# Side-chain changes in an antibody Fv modelled against a PIN domain protein

An arginine on a strand of the target, a PIN domain-containing protein from Candidatus Methanosuratincola, lay where two heavy-chain loops of an antibody Fv met its surface. All structures and binding effects were predicted by computation, and none was measured.

Target sequence: MALSSDSRRLVILDTNILIYSASKPFNLESEMRQIGFTQIVVPSFVLDELQCIGRGADKRGRFARLAIRIAQGFIRLDAHVEGSDVDEKILRLAKEKRCAVATADSALRRRLISDGIRVLLLKDRRIIDATE

Starting Fv: VH: EVQLQQSGAELVKPGASVKLSCKASGYTFKYQIMYWVKQRPGQGPEWIGEIITLIDEAKFNEKFKSKATLTVDKSSSTAYIQLSSLTSEDSAVYYCSSRDPSESISWAMAYWGQGTTLTVSS VL: DVVMTQTPKFLLVSAGDRVTITCKASQSVNQRLAWYQQKPGQSPKLLIYYASNRYTGVPDRFTGSGYGTDFTFTISAVQAEDLAVYFCQQYYSTPYTFGGGTKLEIK

Computed backbone of the complex, before any changes:
């Protein structure tokens, strides 16, 4: 699927990739920019989900709070998108913006690919194009 | 348009506490990070700390950790800094600042309040 | 803490001159460096972020460069309205730290 020139540098982050990146010692912004993504977007509904997870006293809650801190370095989009869950909202937003999605979730990856959306996967502290 | 409107100048006595405010408009306040910066005349600014509005979580320059308390009120879109046990060394202009959430500027401080002058005199 | 050493402390130049200000970090801050302008009686304004990127609305006579520890800020042709104090600031690690400033005057 060919994206517009503006959307080629735009990527939406899901909740899972932000939590995963918070648990690893690397700079997500630098990694994304090195592979050509200069407009890194965190939707408001992802921030809200992170806040909810972050109320927990466990490790995942602590990583969610760190993920909210990491997200402050990116574009924060106050997005109102219909959907039954965050994954559906991400899918609809990515189609609207004609942009890539970065995720650590294989189930979301498969849904995105089936809809022709470019997928970036954070795996082992690297960003890979997981569309294939 | 984003605006950060700070409270008026304060004249206080040593040993007192003061609470300075910063009211934000033009963006969705609850998703922001708010910075506080101290500047004495003829000197470069000093970063006091930051507070992440969504989770009410503050981080401080160690130098100010026992001096400053950072809070937010999401319902009024207002950030606060409280300064305790004031001395003449606390006399400065205090700025709030924040990022431009629509730009890829990383942690850079794009929006600044007009500053609040604090004078601590005996 | 990362110490930012800014030189020179003061410049007196003529309109149209090229101005160069340097900022040296005590340890690497990669490209996480910003430049601010503070005109008399005003709050700082962001000019440059990520060492070399101009912020929205900033004239192209303002440029920045550098990586790691050595950074340069340049005004290619100074205008009277550029009278200000200029600060570098690293945002690589907390506490974020500023340079001591360069006062620019136009004769």
């Amino acid at each position: 699927m060919a994206l517009s020139s503006d959307s080629r540098r735009l990527v939406i982050l899901d909740t899972n990739i932000l939590i995963y990146s918070a648990s690893k010692p690397f700079n997500l912004e630098s990694e994304m920019r090195q592979i050509g993504f200069t407009q890194i977007v965190v939707p408001s509904f992802v921030l809200d989900e992170l806040q909810c997870i972050g109320r927990g006293a466990d490790k995942r809650g602590r990583f969610a709070r760190l993920a909210i801190r990491i997200a402050q370095g990116f574009i924060r989009l106050d997005a109102h998108v219909e959907g039954s869950d965050v994954d559906e909202k991400i899918l609809r937003l990515a189609k609207e913006k004609r942009c890539a999605v970065a995720t650590a979730d294989s189930a979301l990856r498969r849904r995105l690919i089936s809809d022709g959306i470019r997928v970036l996967l954070l795996k082992d502290r690297r960003i890979i194009d997981a569309t294939e | 348009e984003v605006q950060l409107q700070q409270s008026g100048a304060e004249l206080v006595k040593p040993g007192a506490s003061v609470k300075l405010s910063c009211k934000a408009s033009g963006y969705t306040f609850k998703y922001q990070i708010m910075y506080w910066v101290k500047q004495r005349p003829g000197q470069g600014p000093e970063w006091i700390g930051e507070i992440i509005t969504l989770i009410d979580e503050a981080k401080f320059n160690e130098k100010f950790k026992s001096k400053a308390t950072l809070t937010v009120d999401k319902s009024s879109s207002t950030a606060y800094i409280q300064l305790s046990s004031l001395t003449s060394e606390d006399s400065a202009v205090y700025y709030c600042s924040s990022r431009d959430p629509s730009e890829s500027i990383s942690w850079a401080m794009a929006y600044w309040g007009q500053g609040t002058t604090l004078t601590v005199s005996s | 803490d990362v110490v930012m050493t800014q030189t020179p402390k003061f410049l007196l130049v003529s309109a149209g001159d090229r101005v160069t200000i340097t900022c040296k970090a005590s340890q690497s801050v990669n490209q996480r460096l910003a430049w601010y302008q503070q005109k008399p009686g005003q709050s700082p304004k962001l000019l440059i972020y990520y060492a070399s990127n101009r912020y929205t609305g900033v004239p192209d006579r303002f440029t920045g460069s550098g990586y790691g520890t050595d950074f340069t800020f340049t005004i290619s042709a100074v205008q009277a309205e550029d009278l200000a104090v200029y600060f570098c600031q690293q945002y690589y690690s907390t506490p974020y730290t500023f340079g001591g400033g360069t006062k620019l005057e136009i004769k």

Numbering was sequential along each chain. Heavy-chain CDR-H1 and CDR-H3 met that arginine, target R76, while CDR-H2 faced the neighbouring helices. Each variant was compared with the working design, the best obtained up to that point.

## Heavy-chain R99K and E103R

In CDR-H3, R99 packed against target Q72 and hydrogen-bonded to its backbone, while E103 grazed target I75. Predicted affinity improved, and both changes were kept. K99 preserved the arginine's contacts, R103 rested on target M1, and CDR-H1 gained contacts with target Q72 and R76. Closer seating of the loops may have helped, although neither change was isolated.

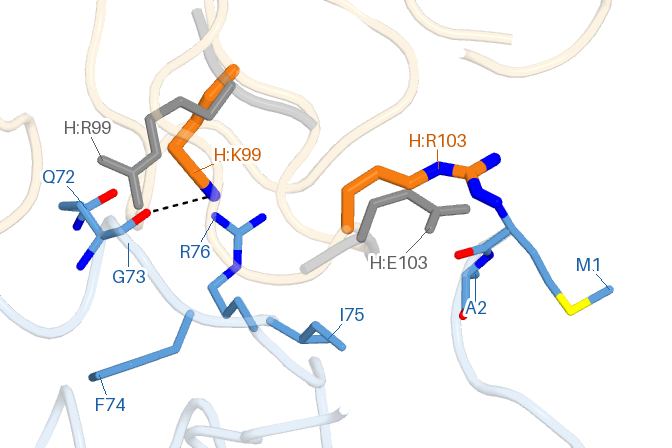
Heavy-chain R99K and E103R near target M1, Q72 and I75, with old side chains gray, new ones orange and target residues blue. Only one of the repeated predictions is pictured each time, with dashes for its possible hydrogen bonds; a bond that most other predictions lack is treated as absent in the text.

## Heavy-chain S106G

S106, in CDR-H3, shared a backbone hydrogen bond with target G73. For S106G, predicted binding was higher, and the glycine was carried forward. It only brushed target Q72 and G73, and the salt bridge from heavy-chain E57 to target R65 disappeared. The contacts did not explain the gain; glycine may have eased the loop's conformation.

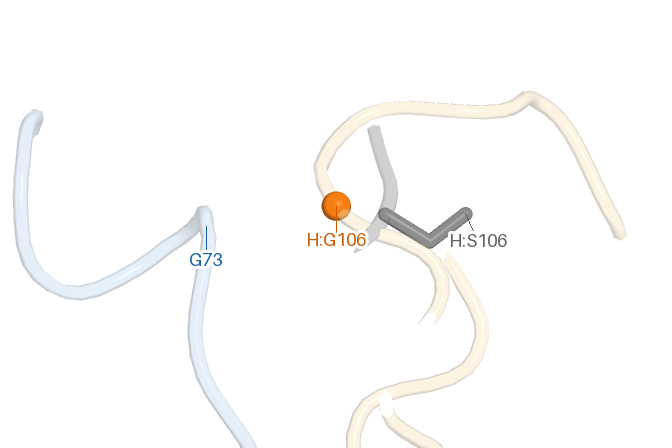
Heavy-chain S106G beside target G73.

## Heavy-chain I55Y and G106A

I55, in CDR-H2, lay against target R65, and G106 skimmed target Q72 and G73. A large impairment of predicted binding followed, and the variant was discarded. It could not be placed on the target with confidence. Both changes added bulk, so crowding at either site was possible.

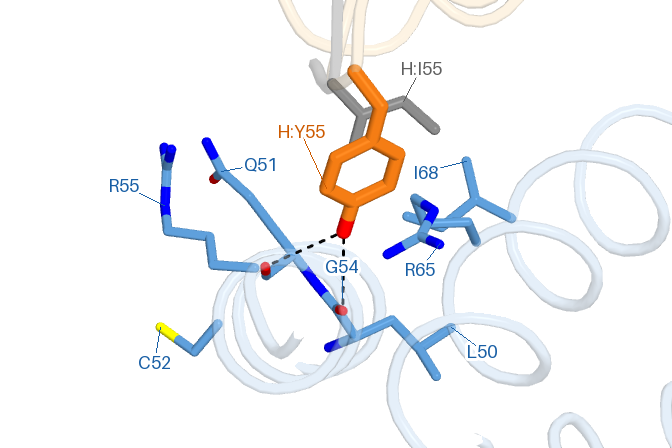
Heavy-chain I55Y near target Q51, R65 and I68.

## Heavy-chain Y31F and R103E

Y31, in CDR-H1, packed against target S44, L47, D48 and R76 and hydrogen-bonded to D48. R103 lightly touched target M1, A2 and I75. The variant was predicted to bind less well than the working design, which stood. F31 kept the packing but lacked the hydroxyl needed to bond with D48, while E103 hydrogen-bonded to the M1 backbone. The missing hydroxyl was a plausible cause, though the charge reversal could have contributed.

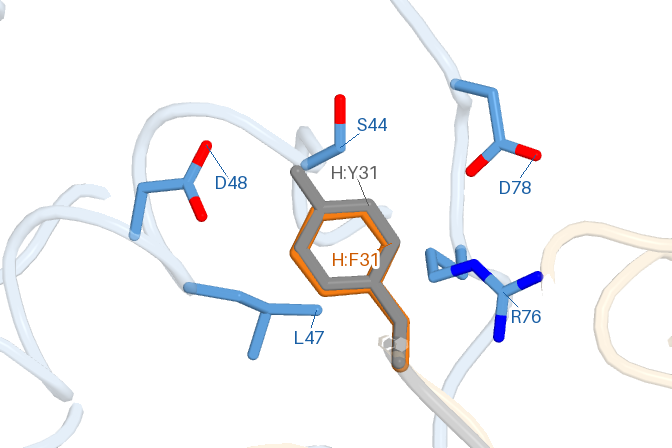
Heavy-chain Y31F among target S44, L47, D48 and R76.

## Heavy-chain K30Q and Y31N

K30 formed a salt bridge with target D48, next to the Y31 ring. For modelled binding, these changes were strongly detrimental and were dropped. Q30 made no lasting contact, N31 scarcely reached target R76, and heavy-chain T28 and Q32 lost hydrogen bonds to the target. Removing the charge and the ring together probably loosened CDR-H1.

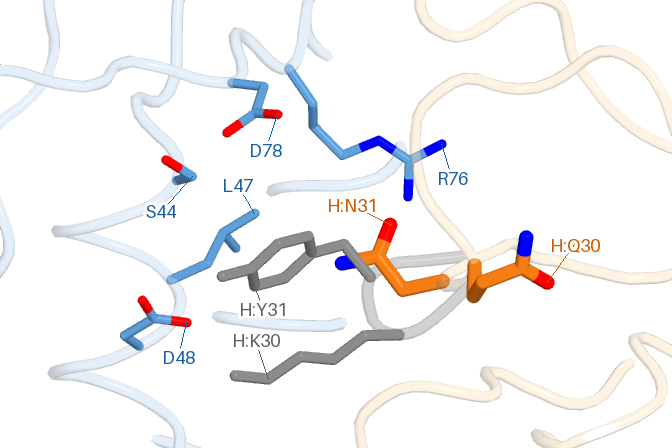
Heavy-chain K30Q and Y31N near target L47, D48 and R76.

## Heavy-chain Y31L

This change alone replaced the ring that spanned target S44, L47, D48 and R76. The variant underperformed the working design in predicted binding and was set aside. L31 lay against target S44, R76 and D78, without contacting L47 or D48. Hydrophobicity without tyrosine's reach and hydroxyl appeared insufficient.

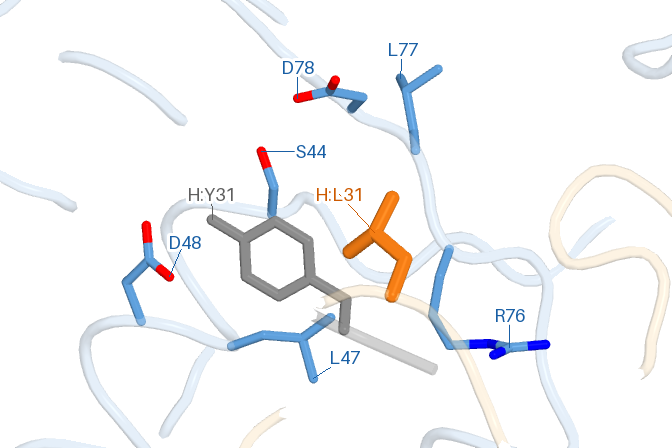
Heavy-chain Y31L near target S44, D48, R76 and D78.

## Heavy-chain Y31R

Arginine replaced the tyrosine that hydrogen-bonded to target D48. Predicted affinity was severely compromised, so tyrosine stayed. R31 formed salt bridges with target D48 and D78, but the pose shifted and heavy-chain K30 lost its own bridge to D48. The new charge may have competed with K30, while a flexible chain probably filled the site less well than a ring.

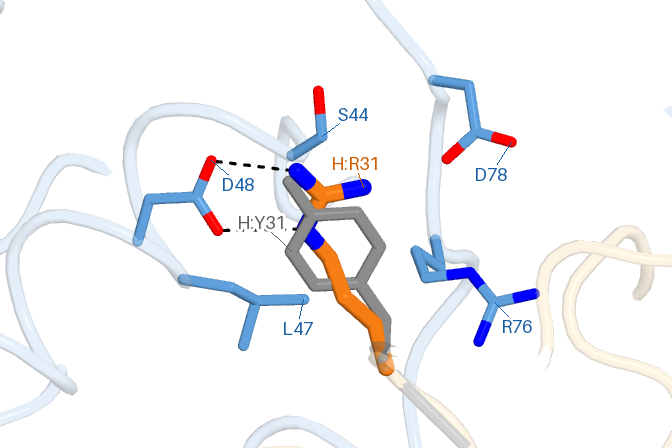
Heavy-chain Y31R near target D48, R76 and D78.

## Heavy-chain I33N, S102F and R103Q

I33, in CDR-H1, packed against target Q72 and bonded to it through the backbone. S102 and R103 lay loosely near target M1 and I75. Predicted binding was lower, and the set was not adopted. N33 retained the Q72 contacts, F102 rested on M1, and Q103 touched the target only faintly. The bridge from heavy-chain K30 to target D48 was lost, which may have mattered, but no single change could be held responsible.

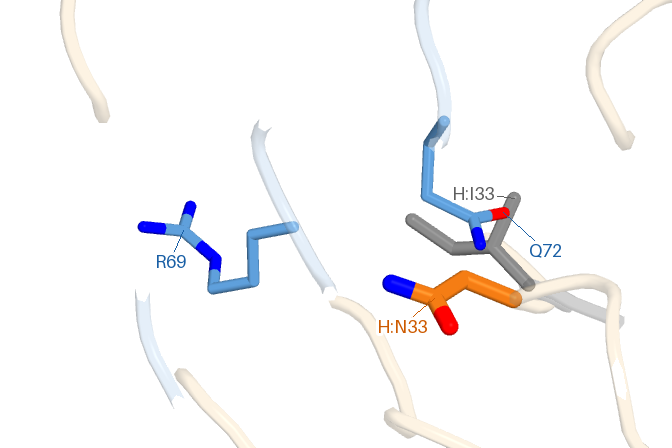
Heavy-chain I33N beside target R69 and Q72.

## Heavy-chain S102F, S104L and W107F

In CDR-H3, S102 grazed the target's N-terminus, S104 hydrogen-bonded to target R33 and lay against I75, and W107 covered target I70, Q72 and G73. The predicted effect was enhanced binding, and this variant became the working design. L104 packed against target I40, F74 and I75, F107 settled on target R69, Q72 and G73, and F102 made little contact. Leucine's coverage of a hydrophobic patch offered a likely explanation, although its contribution was not isolated.

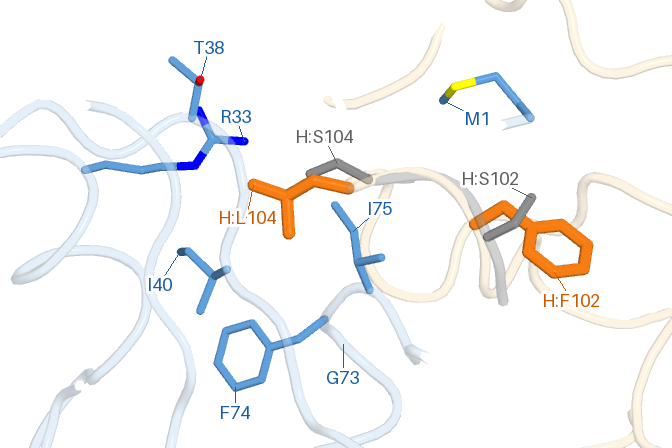
Heavy-chain S104L and S102F near target M1, I40, F74 and I75.

## Heavy-chain Y31I

Y31 still packed against target S44, L47, D48 and R76. With isoleucine there, the target was expected to be bound far less well, and the change was rejected. I31 touched L47 and R76 but lost S44 and D48, and heavy-chain Q32 and I33 lost hydrogen bonds to the target. The short, branched side chain probably supported the loop poorly.

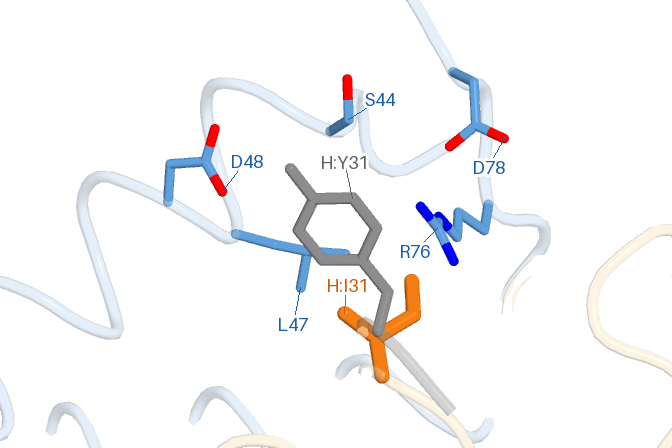
Heavy-chain Y31I near target S44, L47, D48 and R76.

## Heavy-chain L104Q and F107S, light-chain R32H

Heavy-chain L104 covered target I40, F74 and I75, and heavy-chain F107 covered target R69, Q72 and G73. Light-chain R32, in CDR-L1, formed a salt bridge with target E29. The combination was detrimental to predicted binding and was not kept. Q104 gained hydrogen bonds to E29 and the G73 backbone but left I40, while S107 and H32 made no stable contact. The new bonds apparently did not offset the lost packing and charge pair.

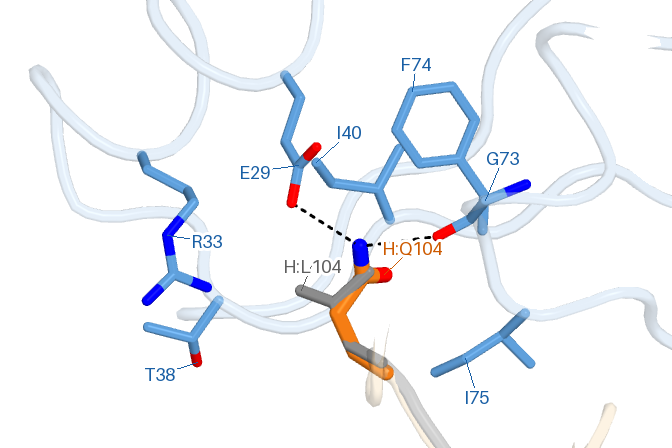
Heavy-chain L104Q near target E29, I40, G73 and F74.

## Heavy-chain T28K, L54T and L104V

T28, in CDR-H1, hydrogen-bonded to target R76 and D78. L54, in CDR-H2, packed against target L47, Q51 and I68, and L104 occupied the hydrophobic patch. In predicted binding, the variant fell far short of the working design, which was retained. K28 formed a salt bridge with D78 and V104 still covered the patch, but T54 lost L47, and the backbones of heavy-chain Y31 and I33 released target Q72. These losses may have outweighed the new bridge, though the changes could not be separated.

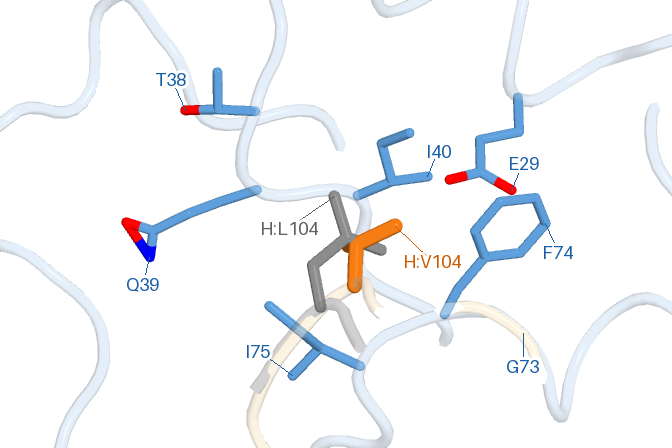
Heavy-chain L104V near target E29, I40, F74 and I75.

## Heavy-chain T28N, Y31H and E50Y

T28 bonded to target R76 and D78, Y31 to target D48, and E50, in CDR-H2, formed a salt bridge with target R69. Predicted affinity was heavily compromised, and the set was discarded. No reliable pose emerged. Disturbing both loops at once may have removed too much support.

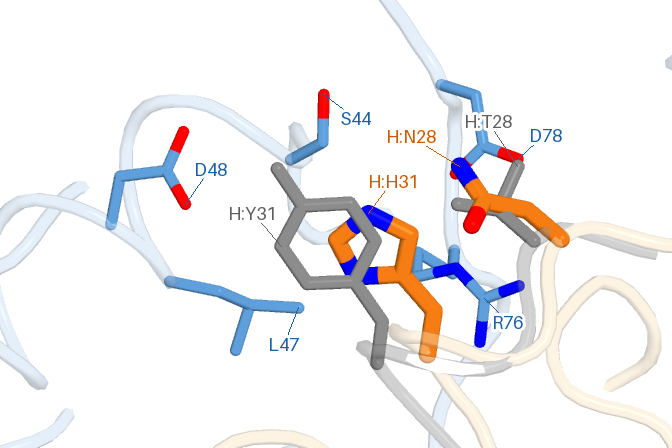
Heavy-chain Y31H and T28N, laid onto the earlier design's pose, near target D48, R76 and D78.

## Heavy-chain Y31L with the current CDR-H3

Leucine again replaced the tyrosine lying on target S44, L47, D48 and R76, now alongside heavy-chain F102, L104 and F107. Predicted binding was much lower, and the working design stood. L31 again favored target D78 over L47 and D48, and heavy-chain T28, Q32 and I33 lost hydrogen bonds to the target. The revised CDR-H3 apparently could not compensate.

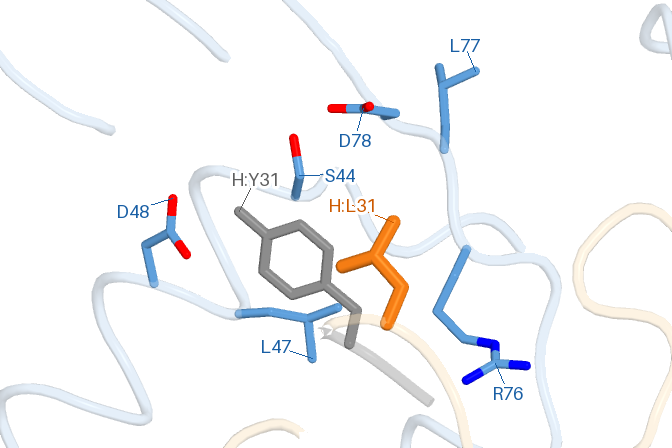
Heavy-chain Y31L near target L47, D48, R76 and D78.

## The final design

The best design carried heavy-chain R99K, S102F, E103R, S104L, S106G and W107F, all in CDR-H3. It was predicted to bind far better than the starting Fv, with a confidently modelled interface.

Final Fv: VH: EVQLQQSGAELVKPGASVKLSCKASGYTFKYQIMYWVKQRPGQGPEWIGEIITLIDEAKFNEKFKSKATLTVDKSSSTAYIQLSSLTSEDSAVYYCSSKDPFRLIGFAMAYWGQGTTLTVSS VL: DVVMTQTPKFLLVSAGDRVTITCKASQSVNQRLAWYQQKPGQSPKLLIYYASNRYTGVPDRFTGSGYGTDFTFTISAVQAEDLAVYFCQQYYSTPYTFGGGTKLEIK

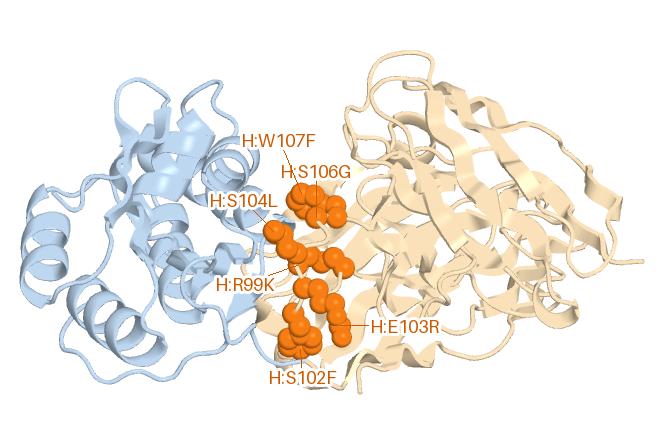
The final complex, with the target pale blue, the binder pale orange and side chains differing from the start as orange spheres.

## What the predictions favored

The clearest preference was for tyrosine at heavy-chain 31, with its ring against target S44, L47 and R76 and its hydroxyl at D48. Aliphatic residues and arginine fared worse there, as did every combination that replaced it. Glycine was favored over serine at heavy-chain 106.

Other preferences rested on combined changes and retained contacts. In the heavy chain, the predictions favored hydrophobic L104 on target I40, F74 and I75, aromatic F107 over target R69, Q72 and G73, and aliphatic L54 and I55 against the helices. Heavy-chain T28, Q32, I33, K99 and P101 supplied hydrogen bonds along target Q72 to D78. Charge pairs joined heavy-chain K30 to target D48, heavy-chain E50 to target R69, and light-chain R32 to target E29.

The predictions argued against adding bulk at heavy-chain 55 and 106 together, and against giving up established packing for new hydrogen bonds or salt bridges.